The target is a DUF86 domain-containing protein from Campylobacterota, possibly a single domain of it.

Target sequence: MYDKEIVIDLLHHMIDATEKILHRNRDICSIDDYLQDDNSLMLLDSICMQLIAIGEAVKKIDKETDKKLFKNYTTIPWREVAGMRDILSHHYFDLNAEVVYEVTTEHILNLQTVLKEILNDYP

Starting nanobody, numbered sequentially along the chain: QVQLAESGGGLVQPGGSLRLSCSASGGEYPLNRMGWYRQAPGKQRELVASIRFRRGDTTNYADSVKGRFTISRDNVEKRVYLEMNNLKPEDTAVYYCNAIDGFGLYWGQGTQVTVSS

A model of the two together, with the target as the first chain:
């Protein structure tokens, strides 16, 4: 038996992180936009930290629910999401920018939608 | 899981040309981005070129290869090419194909490119 309030809090944290990512990424039009200067690199780092936090929350929810919650929402590759820290923890700005660009422009909105669906389905 | 296979590396004289190829197979999600990184001895792995397949092809190049290298894709298969022209000794490295597919990052085994007289 798992603590539903912990899972609900983690889901809200993840949704908040996706909102921060969408907002911070609002003016990004290319991968190079992350790499222009120190402010752009700080922006990239801040988005990386939100993606890492999302991945850590997936791990915590999987542990709390014995992997039973996310298995019903198969459109999201939860294992890969959980692995964001391992991908983004290396100091390769070009690679982090490419990974972040793909995730933020193509996938983060769908992740947010599914997270909201999970929260709505959660009694 | 996405599996990547590179080919086309070799030894070439300065000013010469090579064409690298990378094919992708497997995976549960659309493969949206492929690219090339390289690593010279004693240096960090660095971006060379990438191509994204959504809404027309979008390419990205490192400043050091702009105008000399061209990334392209096969219209029929999930395969990308790196055309390397006017090669220089500083282009000598192991070239790695990689792919970003959803939240996943995948690497090939690498192919050696050596530019030497």
């Amino acid at each position: 038996m798992y603590d539903k309030e912990i899972v609900i809090d983690l889901l809200h944290h993840m949704i908040d992180a996706t909102e921060k990512i969408l907002h911070r990424n609002r003016d990004i039009c290319s991968i190079d936009d992350y790499l222009q200067d120190d402010n752009s690199l700080m922006l990239l780092d801040s988005i990386c930290m939100q993606l890492i936090a999302i991945g850590e929350a997936v791990k915590k929810i999987d542990k709390e629910t014995d992997k039973k919650l996310f298995k019903n929402y198969t459109t999201i590759p939860w294992r890969e999401v959980a692995g964001m820290r391992d991908i983004l923890s290396h100091h390769y700005f070009d690679l982090n920018a490419e990974v972040v660009y793909e995730v933020t422009t193509e996938h983060i909105l769908n992740l947010q939608t599914v997270l909201k669906e999970i929260l709505n389905d959660y009694p | 899981q996405v599996q990547l296979a590179e080919s086309g590396g070799g030894l070439v004289q300065p000013g010469g040309s090579l064409r690298l190829s990378c094919s992708a197979s497997g995976g549960e999600y659309p493969l949206n981005r492929m690219g090339w990184y390289r690593q010279a001895p004693g240096k960090q792995r660095e971006l060379v070129a990438s191509i994204r397949f959504r809404r027309g092809d979008t390419t990205n190049y490192a400043d050091s290869v702009k105008g000399r290298f061209t990334i392209s894709r096969d219209n029929v298969e999930k395969r990308v090419y790196l055309e390397m022209n006017n090669l220089k000794p500083e282009d000598t490295a192991v070239y790695y194909c990689n792919a970003i597919d959803g939240f996943g990052l995948y690497w090939g085994q690498g192919t050696q490119v050596t530019v030497s007289s």

All structures and binding effects described here are inferred by computation, and none has been measured.

Trial 1 makes the replacement Y29W in the binder's CDR1, where the tyrosine rests against target P77. On assessment, the binder is predicted to perform like the starting design. W29 finds no steady partner, while binder Y37 gains a hydrogen bond to target E98. The P77 contact may contribute little, and the tyrosine stays.

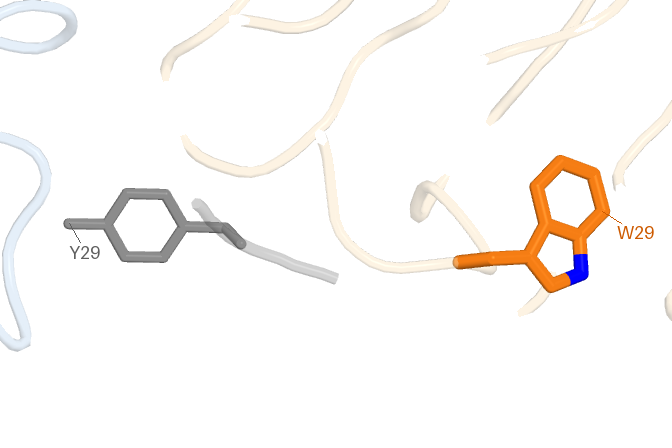
Y29W, with the old binder superposed on the new pose, the old side chain gray and the new one orange; target residues, blue in these close-ups, are too distant to appear. These views use one predicted model apiece and draw its polar contacts as dashes; the text follows the consensus of the predictions, so the two can differ.

Trial 2 introduces F103I in CDR3, where the phenylalanine sits among target P77, E80, V81, M84, V103, H107 and L111. The thing to know is that this replacement weakens the predicted interaction. No reliable pose emerges. Isoleucine is hydrophobic too, but its shorter, branched shape probably cannot fill this largely nonpolar pocket. F103 is kept.

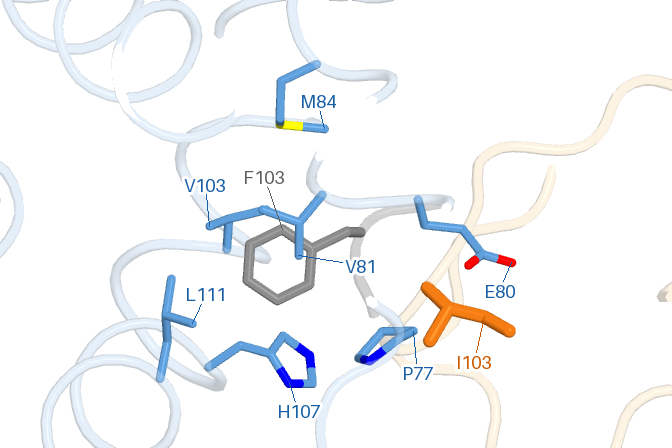
F103I superposed on the earlier pose, among target P77, V81, M84 and L111.

Trial 3 puts F103N into that same pocket. As for this replacement, the binder ends up with worse predicted binding, and again cannot be placed with confidence. A small polar amide likely leaves space empty and is costly to bury. The starting sequence remains the best design so far.

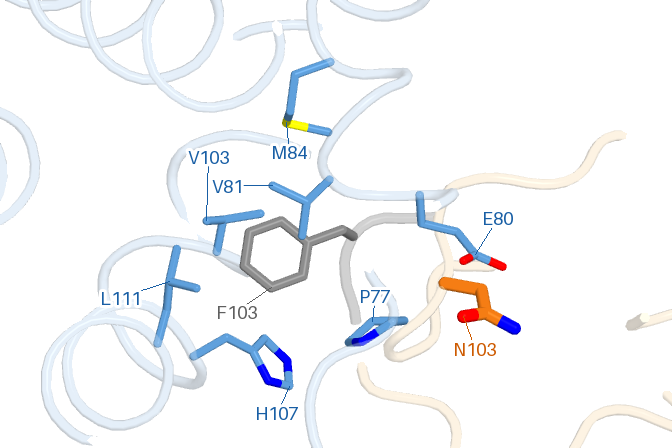
F103N superposed on the earlier pose, among target P77, E80, V81 and V103.

Trial 4 makes R33Y in CDR1, replacing an arginine that forms a salt bridge with target E98. There is reason to expect that this makes binding much stronger. Y33 lies against E98, binder R52 takes up the salt bridge to it, and binder R45 gains a backbone hydrogen bond to target Y92. The ring plausibly covers the glutamate's nonpolar stem while another residue answers its charge. This becomes the best design so far.

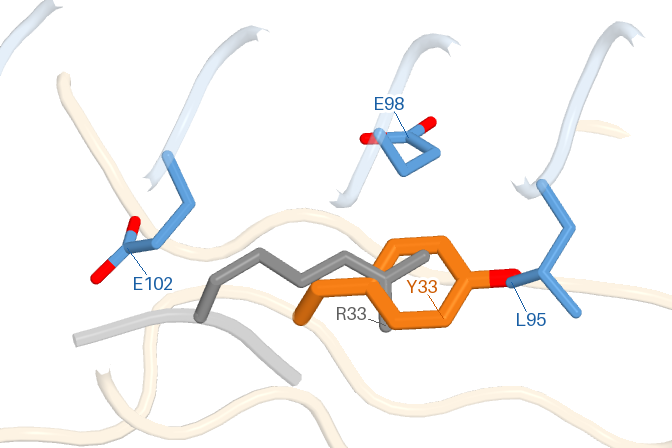
R33Y with target L95, E98 and E102.

Trial 5 tests G104Y in CDR3, where the glycine only grazes target E80 and I87. Once assessed, the binder is predicted to fall far short of the best design so far. It has no dependable pose. A large ring may crowd the target, or the loop may need a backbone shape that glycine adopts most easily. G104 stays.

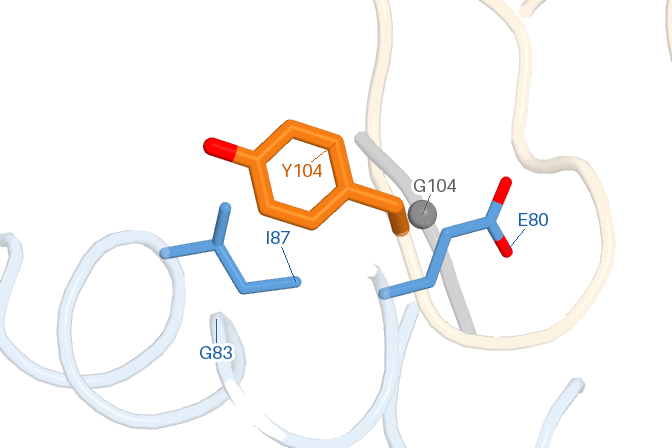
G104Y with target E80, G83 and I87.

Trial 6 makes Y29F, at a CDR1 position that has no steady target contact in the best design so far. This replacement leaves the predicted interaction essentially alone. F29 also finds no partner, though binder R52 now leans on target E98. The hydroxyl appears to matter little here, and the replacement is not carried forward.

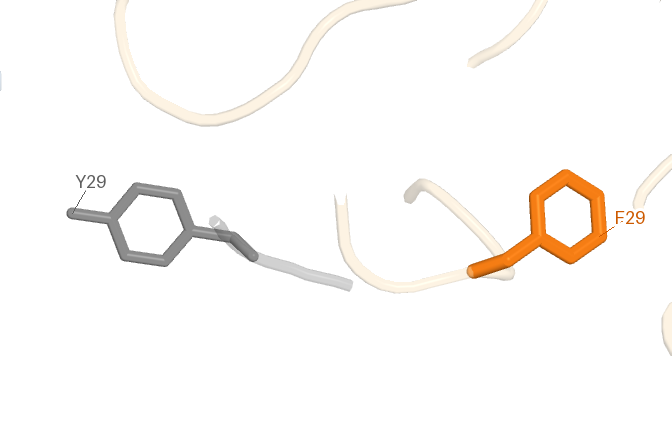
Y29F, with the old binder superposed on the new pose and no target residue near enough to draw.

Trial 7 combines Y29F with R54A in CDR2. Binder Y29 has no steady partner, whereas R54 rests on target E106 and forms a salt bridge with it. With this pair, the binder ends up with about the same predicted binding. Neither new residue holds a contact. Since Y29F alone is neutral, the E106 salt bridge looks dispensable. Neither replacement is kept.

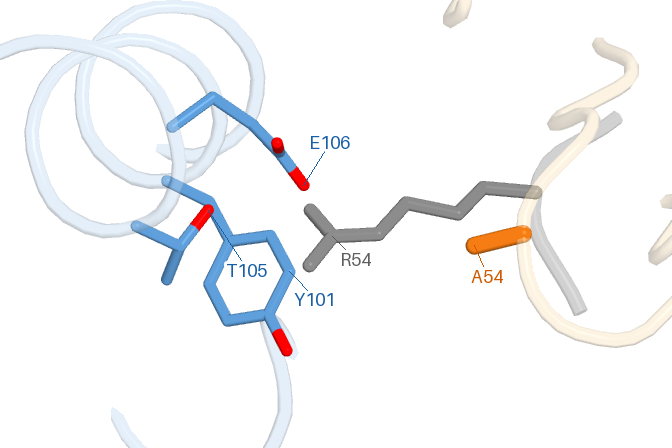
R54A with target Y101, T105 and E106.

Trial 8 makes R54L alone, at the arginine paired with target E106. There is reason to expect much weaker binding, and no trustworthy pose is found. The missing salt bridge cannot be the whole explanation, because alanine is tolerated. A bulky, branched hydrophobe may sit poorly beside the glutamate, though the contacts do not settle this. R54 stays.

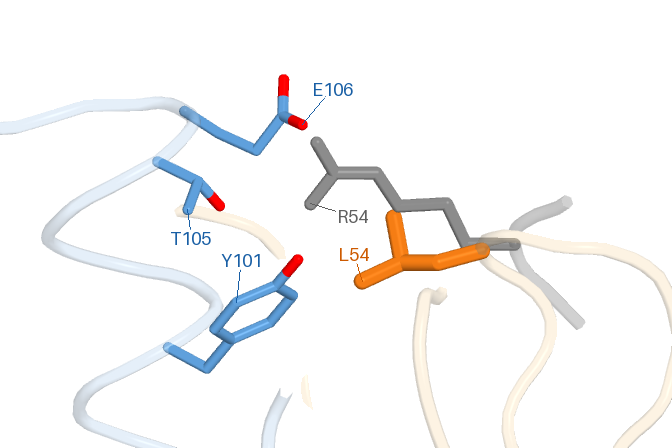
R54L superposed on the earlier pose, near target Y101, T105 and E106.

Trial 9 introduces G102S in CDR3, where the glycine lightly brushes target E102, V103 and H107. On assessment, the binder is predicted to do far worse than the best design so far. Its placement becomes uncertain. Even a small side chain may be too much this close to the target, or may distort the turn that presents binder F103. The glycine is retained.

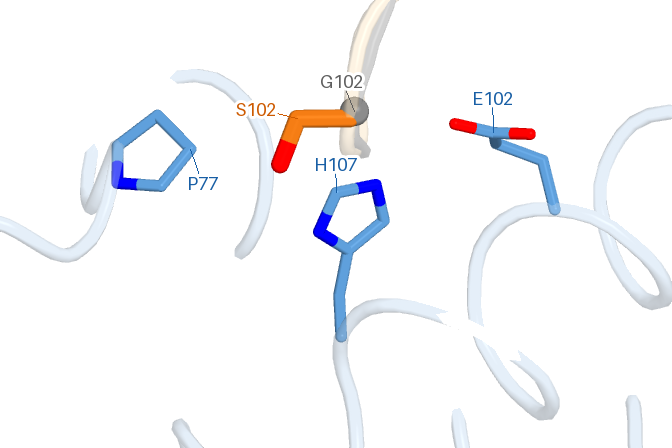
G102S with target P77, E102 and H107.

Trial 10 makes Y33S, replacing the CDR1 ring that lies against target E98. The thing to know is that it greatly weakens the predicted interaction. S33 has no steady contact, and binder R45 loses its hydrogen bond to target Y92. Binder R52 gives up its salt bridge with E98 and returns to its starting partners, target Y101 and E102. A new hydrogen bond from binder S50 to E98 does not compensate. The ring seems to support the surrounding contacts in a way that neither serine nor arginine does, and Y33 stays.

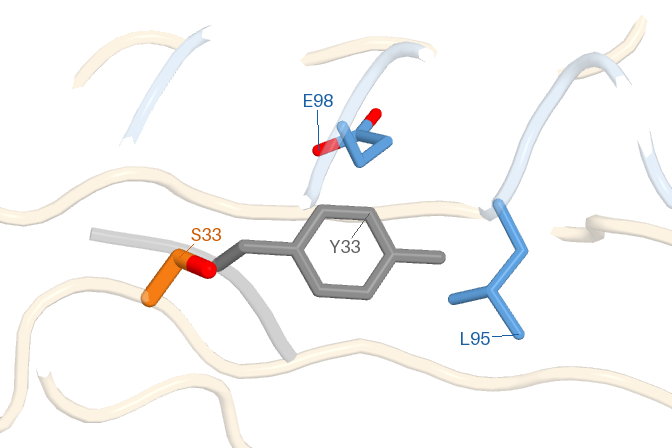
Y33S with target L95 and E98.

Trial 11 tests G104N, at the CDR3 glycine that skims target E80 and I87. As for this replacement, predicted binding ends up far worse. N104 does press against E80, so an added contact is no guarantee of improvement. Taken with the tyrosine result, this suggests a need for glycine's small size or backbone freedom. G104 is kept.

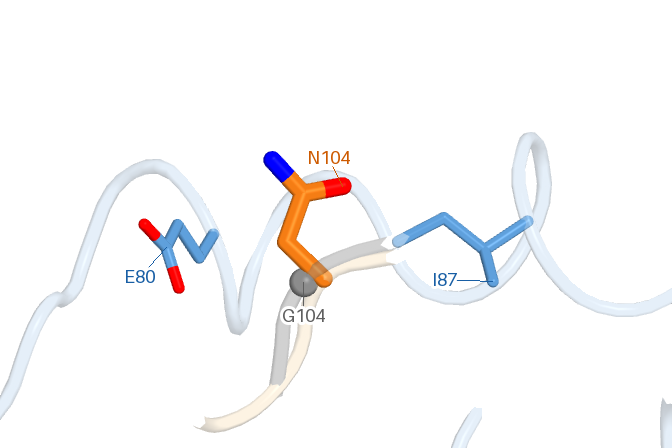
G104N with target E80 and I87.

Trial 12 makes I100R in CDR3, where the isoleucine nestles against target E98, V99 and E102. There is reason to expect that this makes binding much weaker. The binder has no convincing pose. Despite the nearby acids, the site probably calls for a compact nonpolar group against V99 and the glutamate stems. I100 stays.

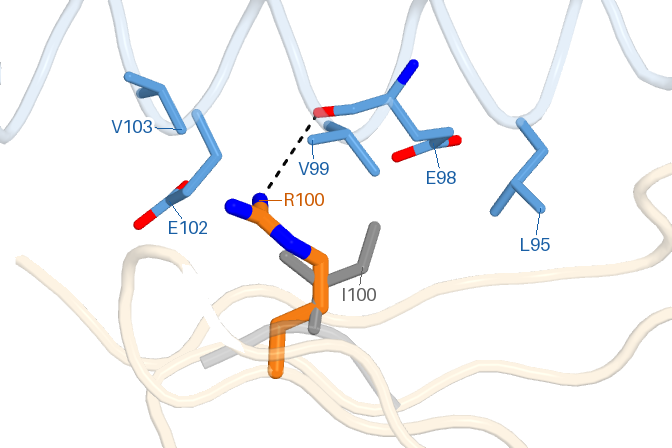
I100R with target L95, E98, V99, E102 and V103.

Trial 13 places I100N against the same stretch of target helix, E98, V99 and E102. Once assessed, the binder is predicted to trail the best design so far by a wide margin, again without a reliable pose. Asparagine is close to isoleucine in size, so lost hydrophobic character is the likelier cause. The replacement is dropped.

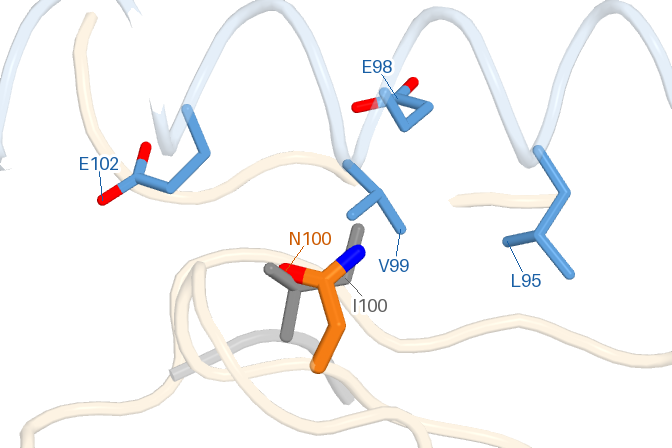
I100N with target L95, E98, V99 and E102.

Trial 14 makes F103Y, adding a hydroxyl to the CDR3 ring held by target P77, V81, L111 and their neighbors. This replacement sharply weakens the predicted interaction, and no pose is well supported. The pocket may have neither room nor a hydrogen-bond partner for the hydroxyl. With isoleucine and asparagine also disfavored, it seems to select for both shape and nonpolar character. F103 remains.

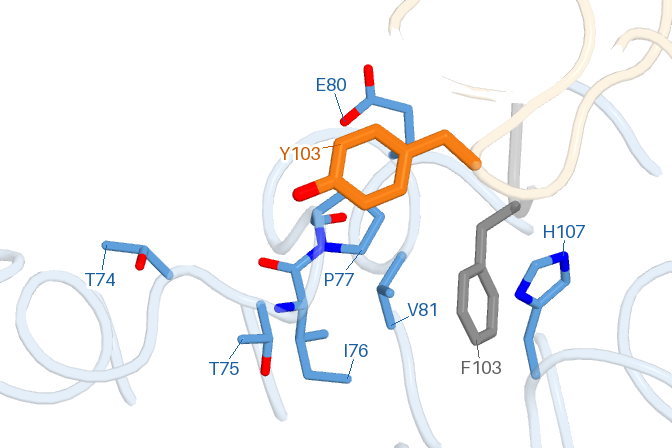
F103Y superposed on the earlier pose, near target I76, P77, E80, V81 and H107.

Trial 15 combines R54K and G56E in CDR2. Binder R54 packs against target E106 and forms a salt bridge with it, while G56 has no steady contact. With these two, the binder ends up with better predicted binding. K54 preserves both interactions with E106, and E56 finds no steady partner. Elsewhere, binder Y29 and Y37 gain hydrogen bonds to the backbones of target T75 and L95, respectively, and binder L47 meets target D94. The binder may seat itself a little differently, but neither replacement can be credited alone. Both enter the best design so far.

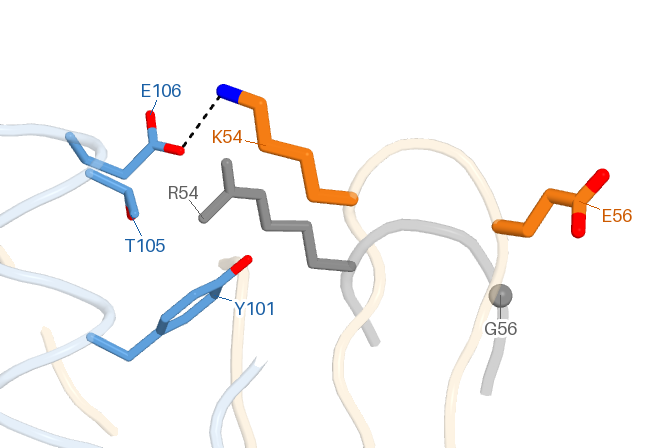
R54K and G56E, with target Y101, T105 and E106.

Trial 16 makes N32A in CDR1, where the asparagine touches target E102 and donates a hydrogen bond to it. There is reason to expect stronger binding. A32 still touches E102, binder K54 gains a salt bridge to that glutamate, and binder Y33 now reaches target L95. Binder Y37 loses its contacts with L95, and L47 leaves D94. The smaller side chain may open E102 to a charged partner. This becomes the best design so far.

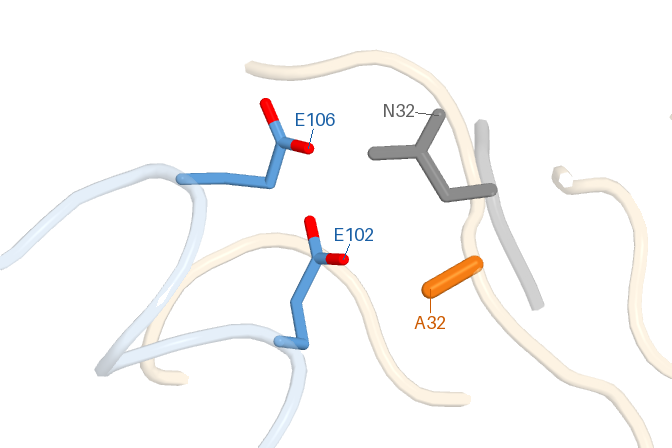
N32A with target E102 and E106.

Trial 17 combines R52Y in CDR2 with G102A in CDR3. Binder R52 lies against target I31 and E98 and forms a salt bridge with the latter, while G102 lightly touches target E102, V103 and H107. On assessment, the binder is predicted to fall far below the best design so far. No dependable pose emerges. Losing the charge pair could be responsible, as could adding a side chain where serine is already disfavored. The two effects cannot be separated, and neither replacement is kept.

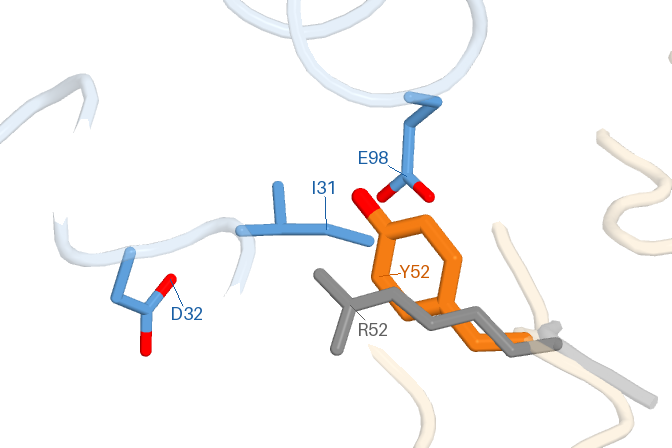
R52Y superposed on the earlier pose, near target I31, D32 and E98.

The best design overall comes from trial 16 and carries N32A, R33Y, R54K and G56E. It is predicted to bind far better than the starting nanobody, with a confidently modelled interface.

Final sequence: QVQLAESGGGLVQPGGSLRLSCSASGGEYPLAYMGWYRQAPGKQRELVASIRFKREDTTNYADSVKGRFTISRDNVEKRVYLEMNNLKPEDTAVYYCNAIDGFGLYWGQGTQVTVSS

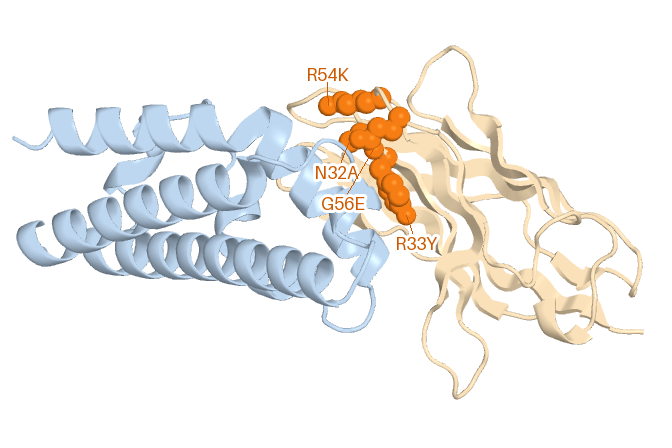
The final complex, with the target pale blue, the binder pale orange and the side chains that differ from the start as orange spheres.

The predictions favor a binder that fills the target pocket formed by P77, E80, V81, V103, H107 and L111 with phenylalanine at position 103. They favor glycine on both sides of it, at 102 and 104. Along the target helix bearing L95, E98, V99 and E102, they favor hydrophobic isoleucine at binder position 100, a tyrosine ring at 33 and a small alanine at 32.

Positive charge appears best placed in CDR2, with binder R52 meeting target E98 and K54 meeting target E102, although the need for R52 is not tested alone and position 54 tolerates alanine. Binder position 29 accepts each aromatic residue tried. The final model also has binder L105 on target I87 and L95, W107 on L95, and hydrogen bonds from binder Q44, R45 and Y106 to target H91, Y92 and E80, respectively, but none of these binder positions is varied.

The predictions disfavor isoleucine, asparagine or tyrosine at binder position 103, side chains on the flanking glycines, polar or charged residues at 100, serine or arginine at 33, and leucine at 54. On this acidic surface, they reward close nonpolar fit more consistently than an added charge or hydrogen bond.